The starting design was a nanobody directed at a carrier domain-containing protein from Streptomyces. All structures and binding outcomes here were computed, and none was measured in a laboratory.

Target sequence: MGTVSKQELAKRVKSVVVDALDLDMEASALADDMSLYSSTLKMDSMTLLHLLVTFEGEFDIEIDDEIVMNANLDTVHSLVNLVWGVVSTRDAEPVPVAARDGLEG

Starting nanobody: QVQLVESGGGLVQAGGSLRLSCAASGSIADARWLGWYRQAPGKQRELVAAISRKGNIKYADSVKGRFTLSRDNAKNTVYLQMNSLKPEDTAVYYCNVLLRRNYWGQGTQVTVSS

The two are predicted to dock like this:
Amino acid sequence: MGTVSKQELAKRVKSVVVDALDLDMEASALADDMSLYSSTLKMDSMTLLHLLVTFEGEFDIEIDDEIVMNANLDTVHSLVNLVWGVVSTRDAEPVPVAARDGLEG
Amino acid sequence: QVQLVESGGGLVQAGGSLRLSCAASGSIADARWLGWYRQAPGKQRELVAAISRKGNIKYADSVKGRFTLSRDNAKNTVYLQMNSLKPEDTAVYYCNVLLRRNYWGQGTQVTVSS
């Protein structure tokens, strides 16, 4: 099922950000244009790495160093775009599962 | 299901050294990320050191030059060598392995007295 809208994915990304950084706020309060380096988020390189590792687990994706290096990560929107780009590419490659519908004992 | 068990923590004087070990019950060779976090009382858990599948290693600025992360895939073990320890390094240290999902150990206490 690869039809999740970008808007719905953005809600999940924001929820993960709030939870992973242990922020005392609602995920809906993360404005798209909020700087990752703002007083709210205070992102540094290790905090960003922690967040990316959390995204990989949450969304079952792989975010290679090259993808991170090519992303312009400065706002909440840029994190959404990073995750969206990886998720949408994964969903374009179908996984055959038809053999599992066969008779089982 | 992978289980992680940390060891090597303890009490040490400032300037001393400790080596933390994290033994995994299964293969860690295909882990996307391996690393160590720490959490001091009243503070957020923070990533201290991590190594990617490609072997790129990253360290928090506060530990660069003092801590060394390594892995031994044959023993399914991750290590953190901690040298020149400071009281600010006092925390519970947690092993983290990302395979298909994140796995966490239960933590080992490191206490650095002044």
């Amino acid at each position: 099922m690869g039809t999740v809208s970008k808007q719905e994915l953005a809600k999940r990304v924001k929820s993960v950000v709030v939870d992973a950084l242990d922020l005392d706020m609602e995920a809906s309060a993360l404005a798209d244009d909020m700087s990752l380096y703002s007083s709210t988020l205070k992102m540094d390189s290790m905090t960003l790495l922690h967040l990316l590792v959390t995204f990989e687990g949450e969304f079952d994706i792989e975010i290679d160093d090259e993808i991170v290096m090519n992303a312009n990560l400065d706002t909440v929107h840029s994190l959404v775009n990073l995750v969206w780009g990886v998720v949408s590419t994964r969903d374009a490659e179908p996984v055959p599962v038809a053999a599992r519908d066969g008779l089982e004992g | 299901q992978v289980q992680l068990v940390e060891s090597g923590g303890g009490l040490v004087q400032a300037g001393g050294s400790l080596r933390l070990s994290c033994a995994a019950s299964g293969s860690i060779a295909d882990a996307r990320w391996l690393g160590w976090y720490r959490q001091a009382p009243g503070k957020q858990r923070e990533l201290v050191a991590a190594i990617s599948r490609k072997g790129n290693i990253k360290y928090a600025d506060s530990v660069k030059g003092r801590f060394t992360l390594s892995r031994d895939n044959a023993k399914n073990t991750v290590y953190l060598q901690m040298n020149s320890l400071k009281p600010e390094d006092t925390a519970v240290y947690y092993c983290n392995v990302l395979l298909r999902r994140n796995y966490w150990g239960q933590g080992t206490q490191v206490t650095v007295s002044s």

Numbering runs sequentially along each chain, not by an antibody scheme.

The nanobody sat against a helical face of the target, bordered by acidic loops. In CDR1, R32 formed a salt bridge with target E56, while W33 hydrogen-bonded to E56 and packed against L49 and V53. From the framework, Y37 met target H50, L47 covered M46, L49 and H50, and Q44 reached L21 and D22. In CDR2, N56 hydrogen-bonded to target D65, and K58 lay against M46 and L49. In CDR3, L98 rested on target V53 and E56, and R100 paired with D60.

Each variant mutated the nanobody and was compared with the baseline, the best design up to that point.

## Position 32

For R to H at position 32, the prediction was weaker binding than the baseline. R32 had paired with target E56, hydrogen-bonded to the I61 backbone and leaned on E62. The variant could not be placed reliably. Histidine is shorter and mostly uncharged, so it probably served this acidic patch less well.

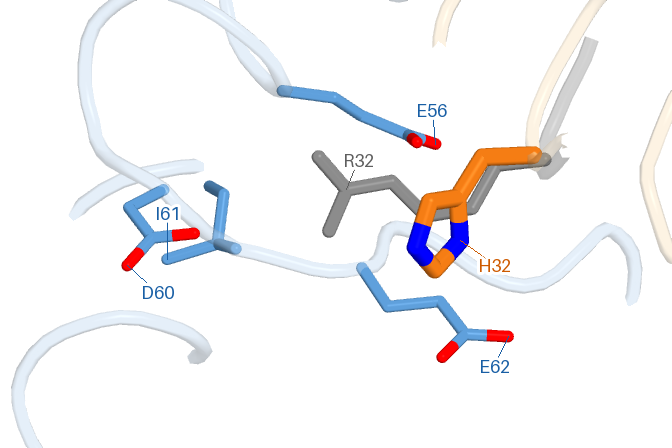
R to H at position 32 on the baseline pose near target E56, D60, I61 and E62, with the old side chain gray, the new one orange and target residues blue. Throughout, dashed lines are the polar contacts of just the one model drawn; the text goes by what most predictions agree on, which may be fewer bonds.

## Position 33

With W to Y at position 33, the modelled interaction was disfavoured. Tryptophan had combined a broad surface for target L49 and V53 with a hydrogen bond to E56. No dependable pose emerged for tyrosine, whose smaller ring and differently placed donor may not have managed both jobs.

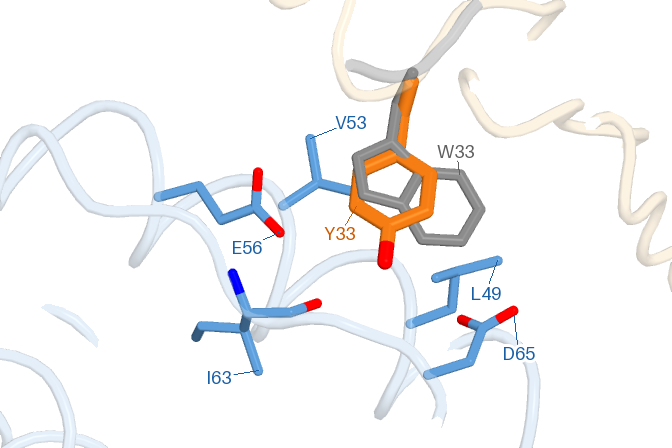
W to Y at position 33, overlaid on the baseline pose beside target L49, V53 and E56.

## Position 98

Following L to S at position 98, predicted binding was reduced. Leucine had covered target V53 and E56. The variant's placement was uncertain, but small, polar serine would plausibly leave that stretch of helix exposed.

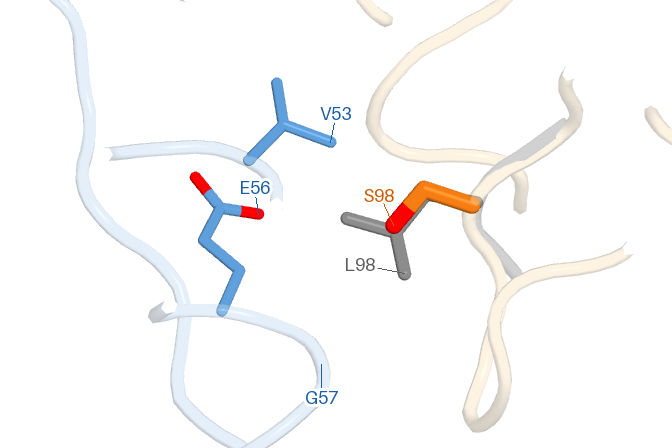
L to S at position 98, overlaid on the baseline pose near target V53, E56 and G57.

## Position 59

Y to G at position 59 was predicted to lower affinity. This CDR2 tyrosine only grazed target M46, so its contacts hardly explained the loss. The variant had no settled pose, and glycine may have loosened the strand carrying nanobody K58.

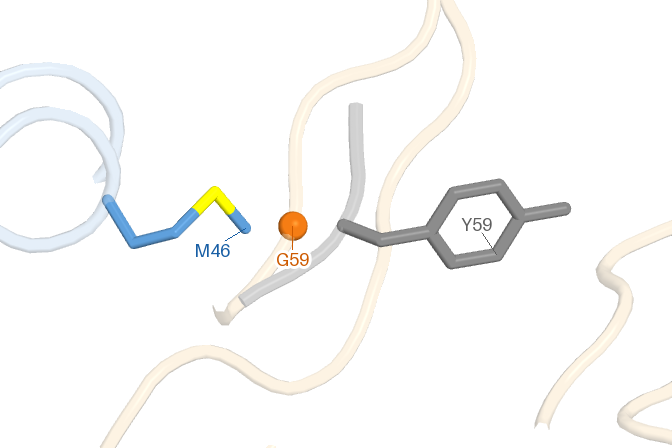
Y to G at position 59, superimposed on the baseline pose with target M46.

## Position 100

With R to G at position 100, the modelled complex strengthened. The salt bridge to target D60 disappeared, and glycine made no lasting contact. Nanobody R32, however, gained packing on target E56, a hydrogen bond to the I63 backbone and a salt bridge with D65. Nanobody Q44 and L98 lost their packing on D22 and V53, respectively.

Removing the arginine may have let the nanobody settle differently, outweighing the lost charge pair. This variant became the baseline.

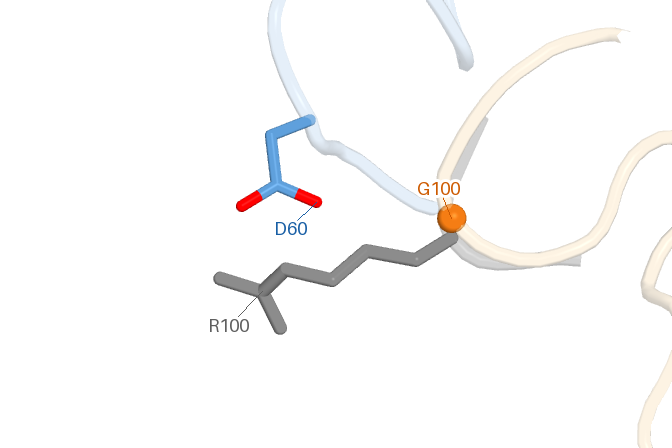
R to G at position 100, shown with target D60.

## Position 59 revisited

For Y to P at position 59, computed binding fell far below the baseline. Tyrosine's light touch on target M46 again explained little, and the variant found no reliable placement. Proline restricts the backbone and removes its amide hydrogen. Together with the glycine result, this suggested that Y59 supported the nanobody's own structure.

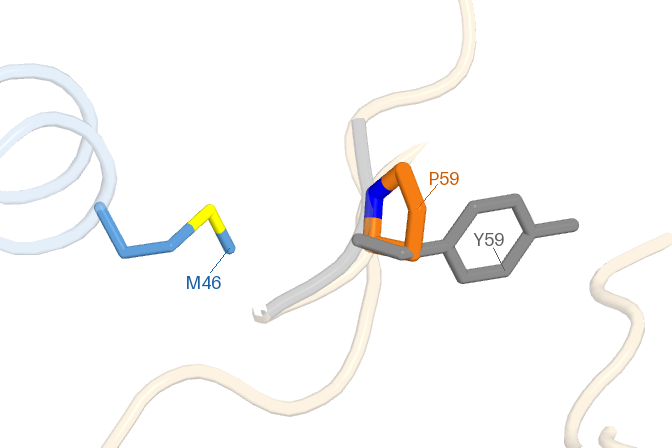
Y to P at position 59, superimposed on the baseline pose with target M46.

## Positions 32 and 58

Under R to Y at position 32 and K to M at position 58, the predicted interaction was strongly disfavoured. R32 had formed salt bridges with target E56, E62 and D65, while K58 lay across M46, L49 and M69. The variant's pose was unresolved. Losing arginine's charge was a plausible cause, though the two mutations could not be separated.

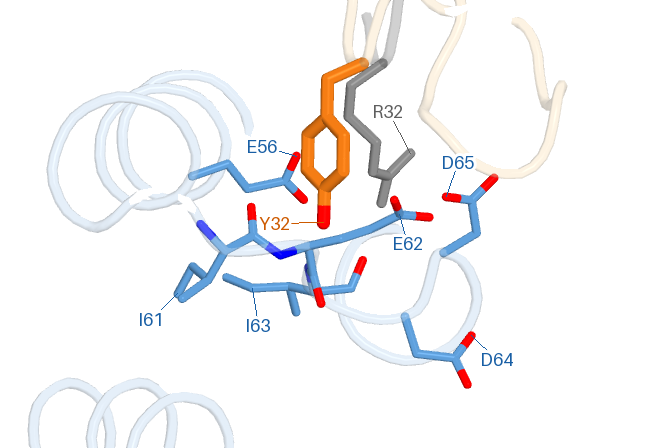
R to Y at position 32, overlaid on the baseline pose near target E56, E62, I63 and D65.

## Position 98 revisited

Following L to Y at position 98, computed binding was reduced. Leucine by then only brushed target V53, E56 and G57, and tyrosine yielded no trustworthy pose. Since smaller serine had also fared worse, the position may have suited a medium-sized, nonpolar side chain.

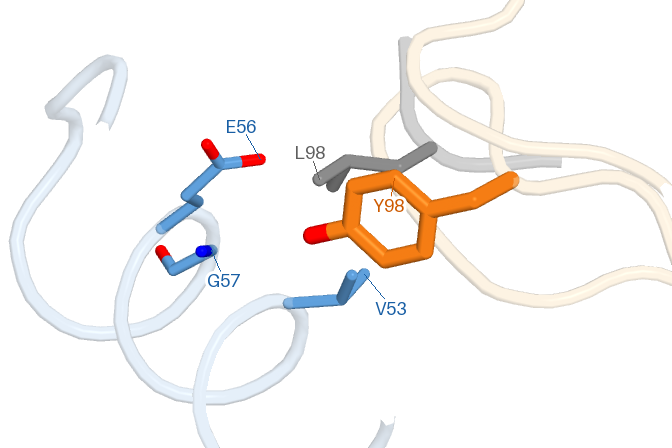
L to Y at position 98 beside target V53, E56 and G57.

## Position 58

K to I at position 58 was predicted to cut affinity sharply. Lysine's long chain had packed against target M46, L49 and M69, and the variant could not be positioned with confidence. Isoleucine is hydrophobic like that patch, but being shorter and branched near the backbone, it may have fitted poorly.

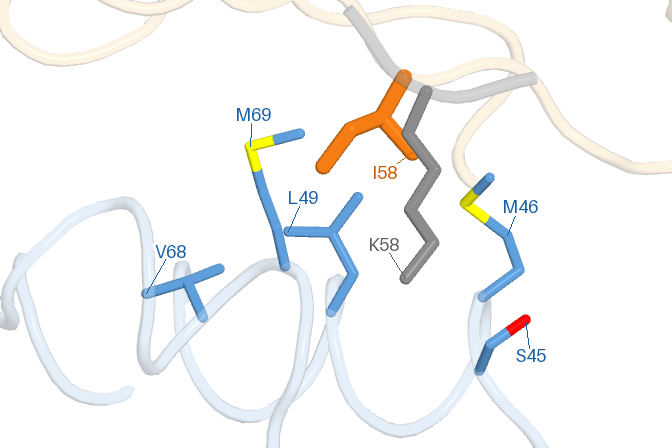
K to I at position 58, facing target M46, L49, V68 and M69.

## Position 54

With K to R at position 54, the modelled complex held about as well as before. Both side chains packed on target D65, and nanobody K58 gained a hydrogen bond to the M69 backbone. Either long, positive residue appeared to suit this acidic edge. The baseline kept lysine.

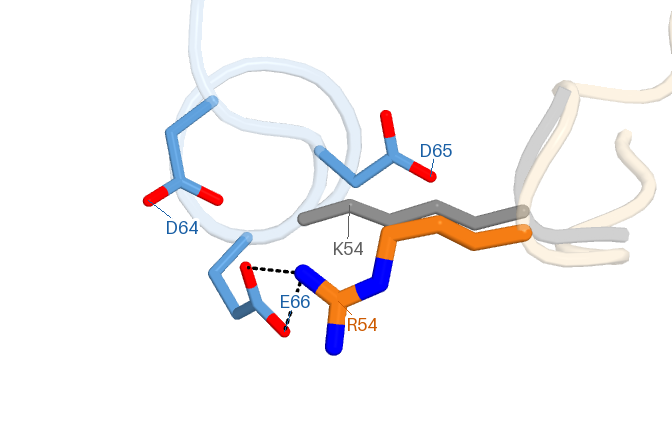
K to R at position 54 near target D64, D65 and E66.

## Positions 34 and 58

For L to M at position 34 together with K to F at position 58, the prediction was improved binding. Neither residue at position 34 held a steady target contact. F58 kept lysine's packing on target M46, L49 and M69 and added V68, while nanobody W33 lost contact with V68 and K54 stopped packing on D65.

An aromatic ring may have covered this hydrophobic patch better than lysine or isoleucine, although an indirect effect of M34 could not be excluded. Both mutations entered the baseline.

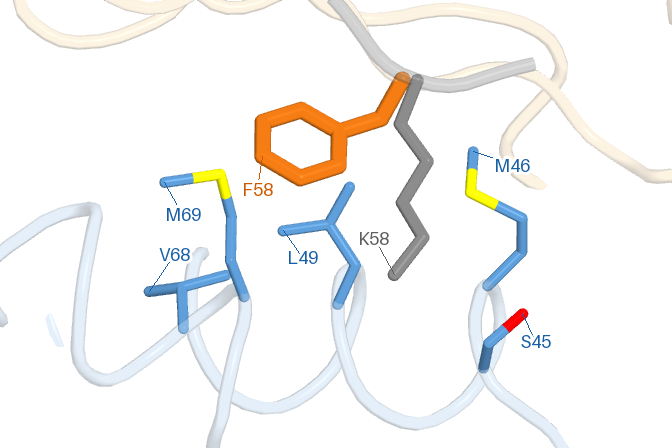
K to F at position 58 against target M46, L49, V68 and M69.

## Position 52

With S to T at position 52, the computed interaction was heavily disfavoured. This CDR2 serine had hydrogen-bonded to target D65, and the variant had no convincing pose. Threonine keeps the hydroxyl, so its extra methyl group may have crowded the site or turned the hydroxyl away.

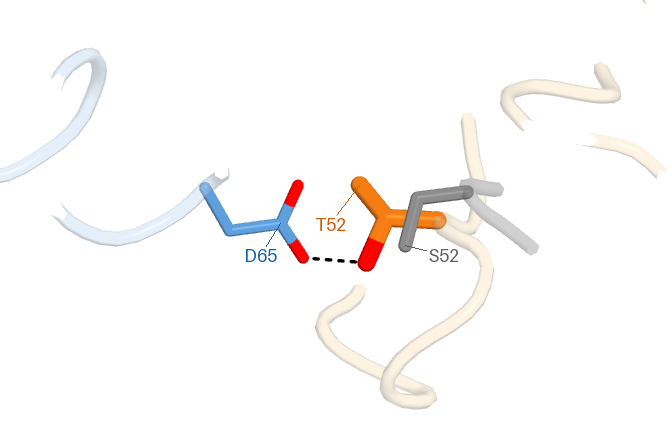
S to T at position 52, shown with target D65.

## Position 53

Following R to H at position 53, predicted binding was essentially unaltered. A salt bridge from CDR2 to target E62 became a hydrogen bond, suggesting that a polar partner was enough here. The baseline retained arginine.

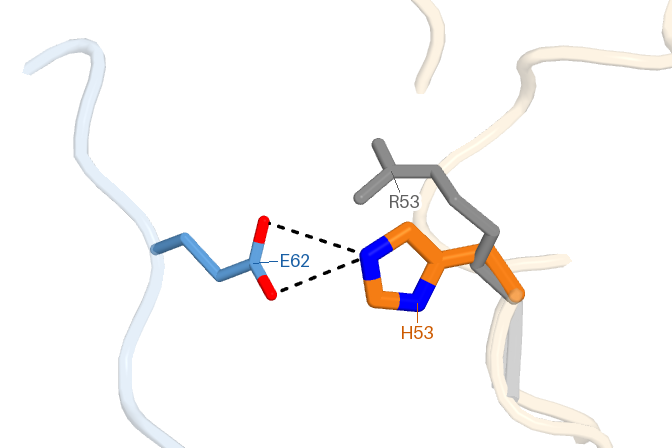
R to H at position 53, shown with target E62.

## Position 102

N to H at position 102 was predicted to enhance affinity. In CDR3, asparagine had only skimmed target G57, whereas histidine packed on V53 and hydrogen-bonded to its backbone. The polar ring seemed able to cover the helix and bond to it at once. This mutation was carried forward.

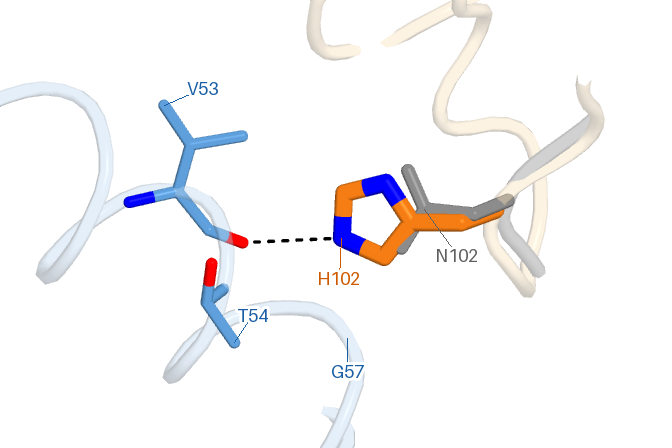
N to H at position 102 beside target V53, T54 and G57.

## Position 57

With I to T at position 57, the modelled complex stayed much as it was. Neither side chain at this CDR2 position engaged the target consistently, which probably explained the tolerance. Isoleucine remained in the baseline.

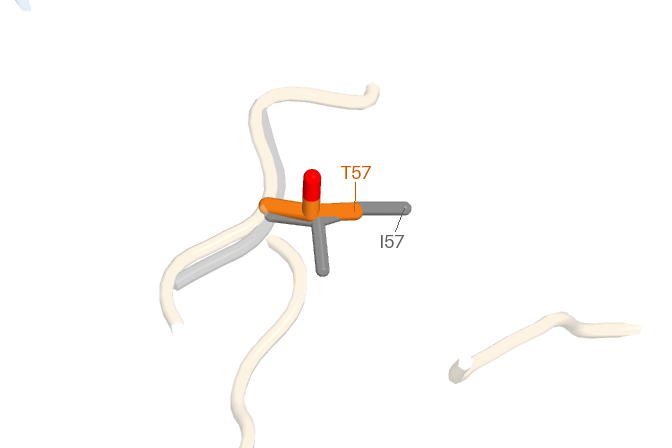
I to T at position 57, with no target residue near enough to draw.

## Positions 54 and 98

For K to S at position 54 combined with L to F at position 98, predicted binding was much weaker than the baseline. K54 had paired with target D64 and packed on D65, while L98 rested on E56. No reliable pose was found. The lost charge, the bulkier ring or both could have been responsible.

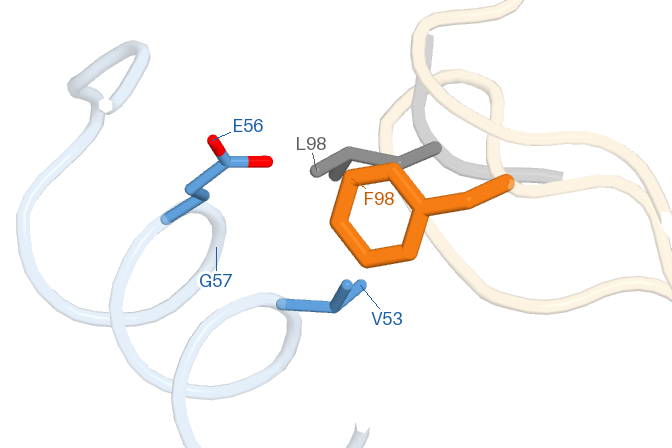
L to F at position 98 near target V53, E56 and G57.

## The final design

The best design carried L to M at position 34, K to F at position 58, R to G at position 100 and N to H at position 102. It was predicted to bind far better than the start, though its modelled interface was only moderately certain.

Final nanobody: QVQLVESGGGLVQAGGSLRLSCAASGSIADARWMGWYRQAPGKQRELVAAISRKGNIFYADSVKGRFTLSRDNAKNTVYLQMNSLKPEDTAVYYCNVLLGRHYWGQGTQVTVSS

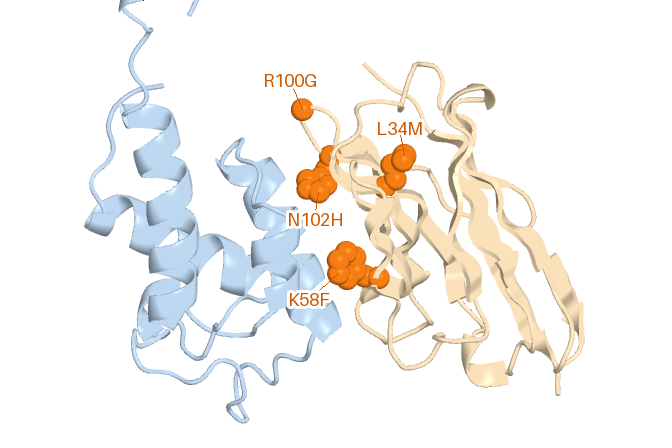
The whole final complex, with the target pale blue, the nanobody pale orange and side chains that differ from the start as orange spheres.

## What the target wanted

Against the target's acidic E56, E62, D64 and D65, the predictions favoured positive charges and hydrogen-bond donors: arginine at nanobody position 32, lysine or arginine at 54, arginine or histidine at 53, and a small serine at 52.

On the hydrophobic face formed by target M46, L49, V53 and M69, they favoured rings: W33, H102 and F58, the last tested only alongside M34. Nanobody Y37, Q44, L47 and N56 also made contacts but were never varied.

The predictions argued against histidine at 32, tyrosine at 33, threonine at 52, isoleucine at 58, glycine or proline at 59, and a much smaller or bulkier residue in place of L98. They also preferred glycine to arginine at 100, so a salt bridge to target D60 was not worth preserving for its own sake.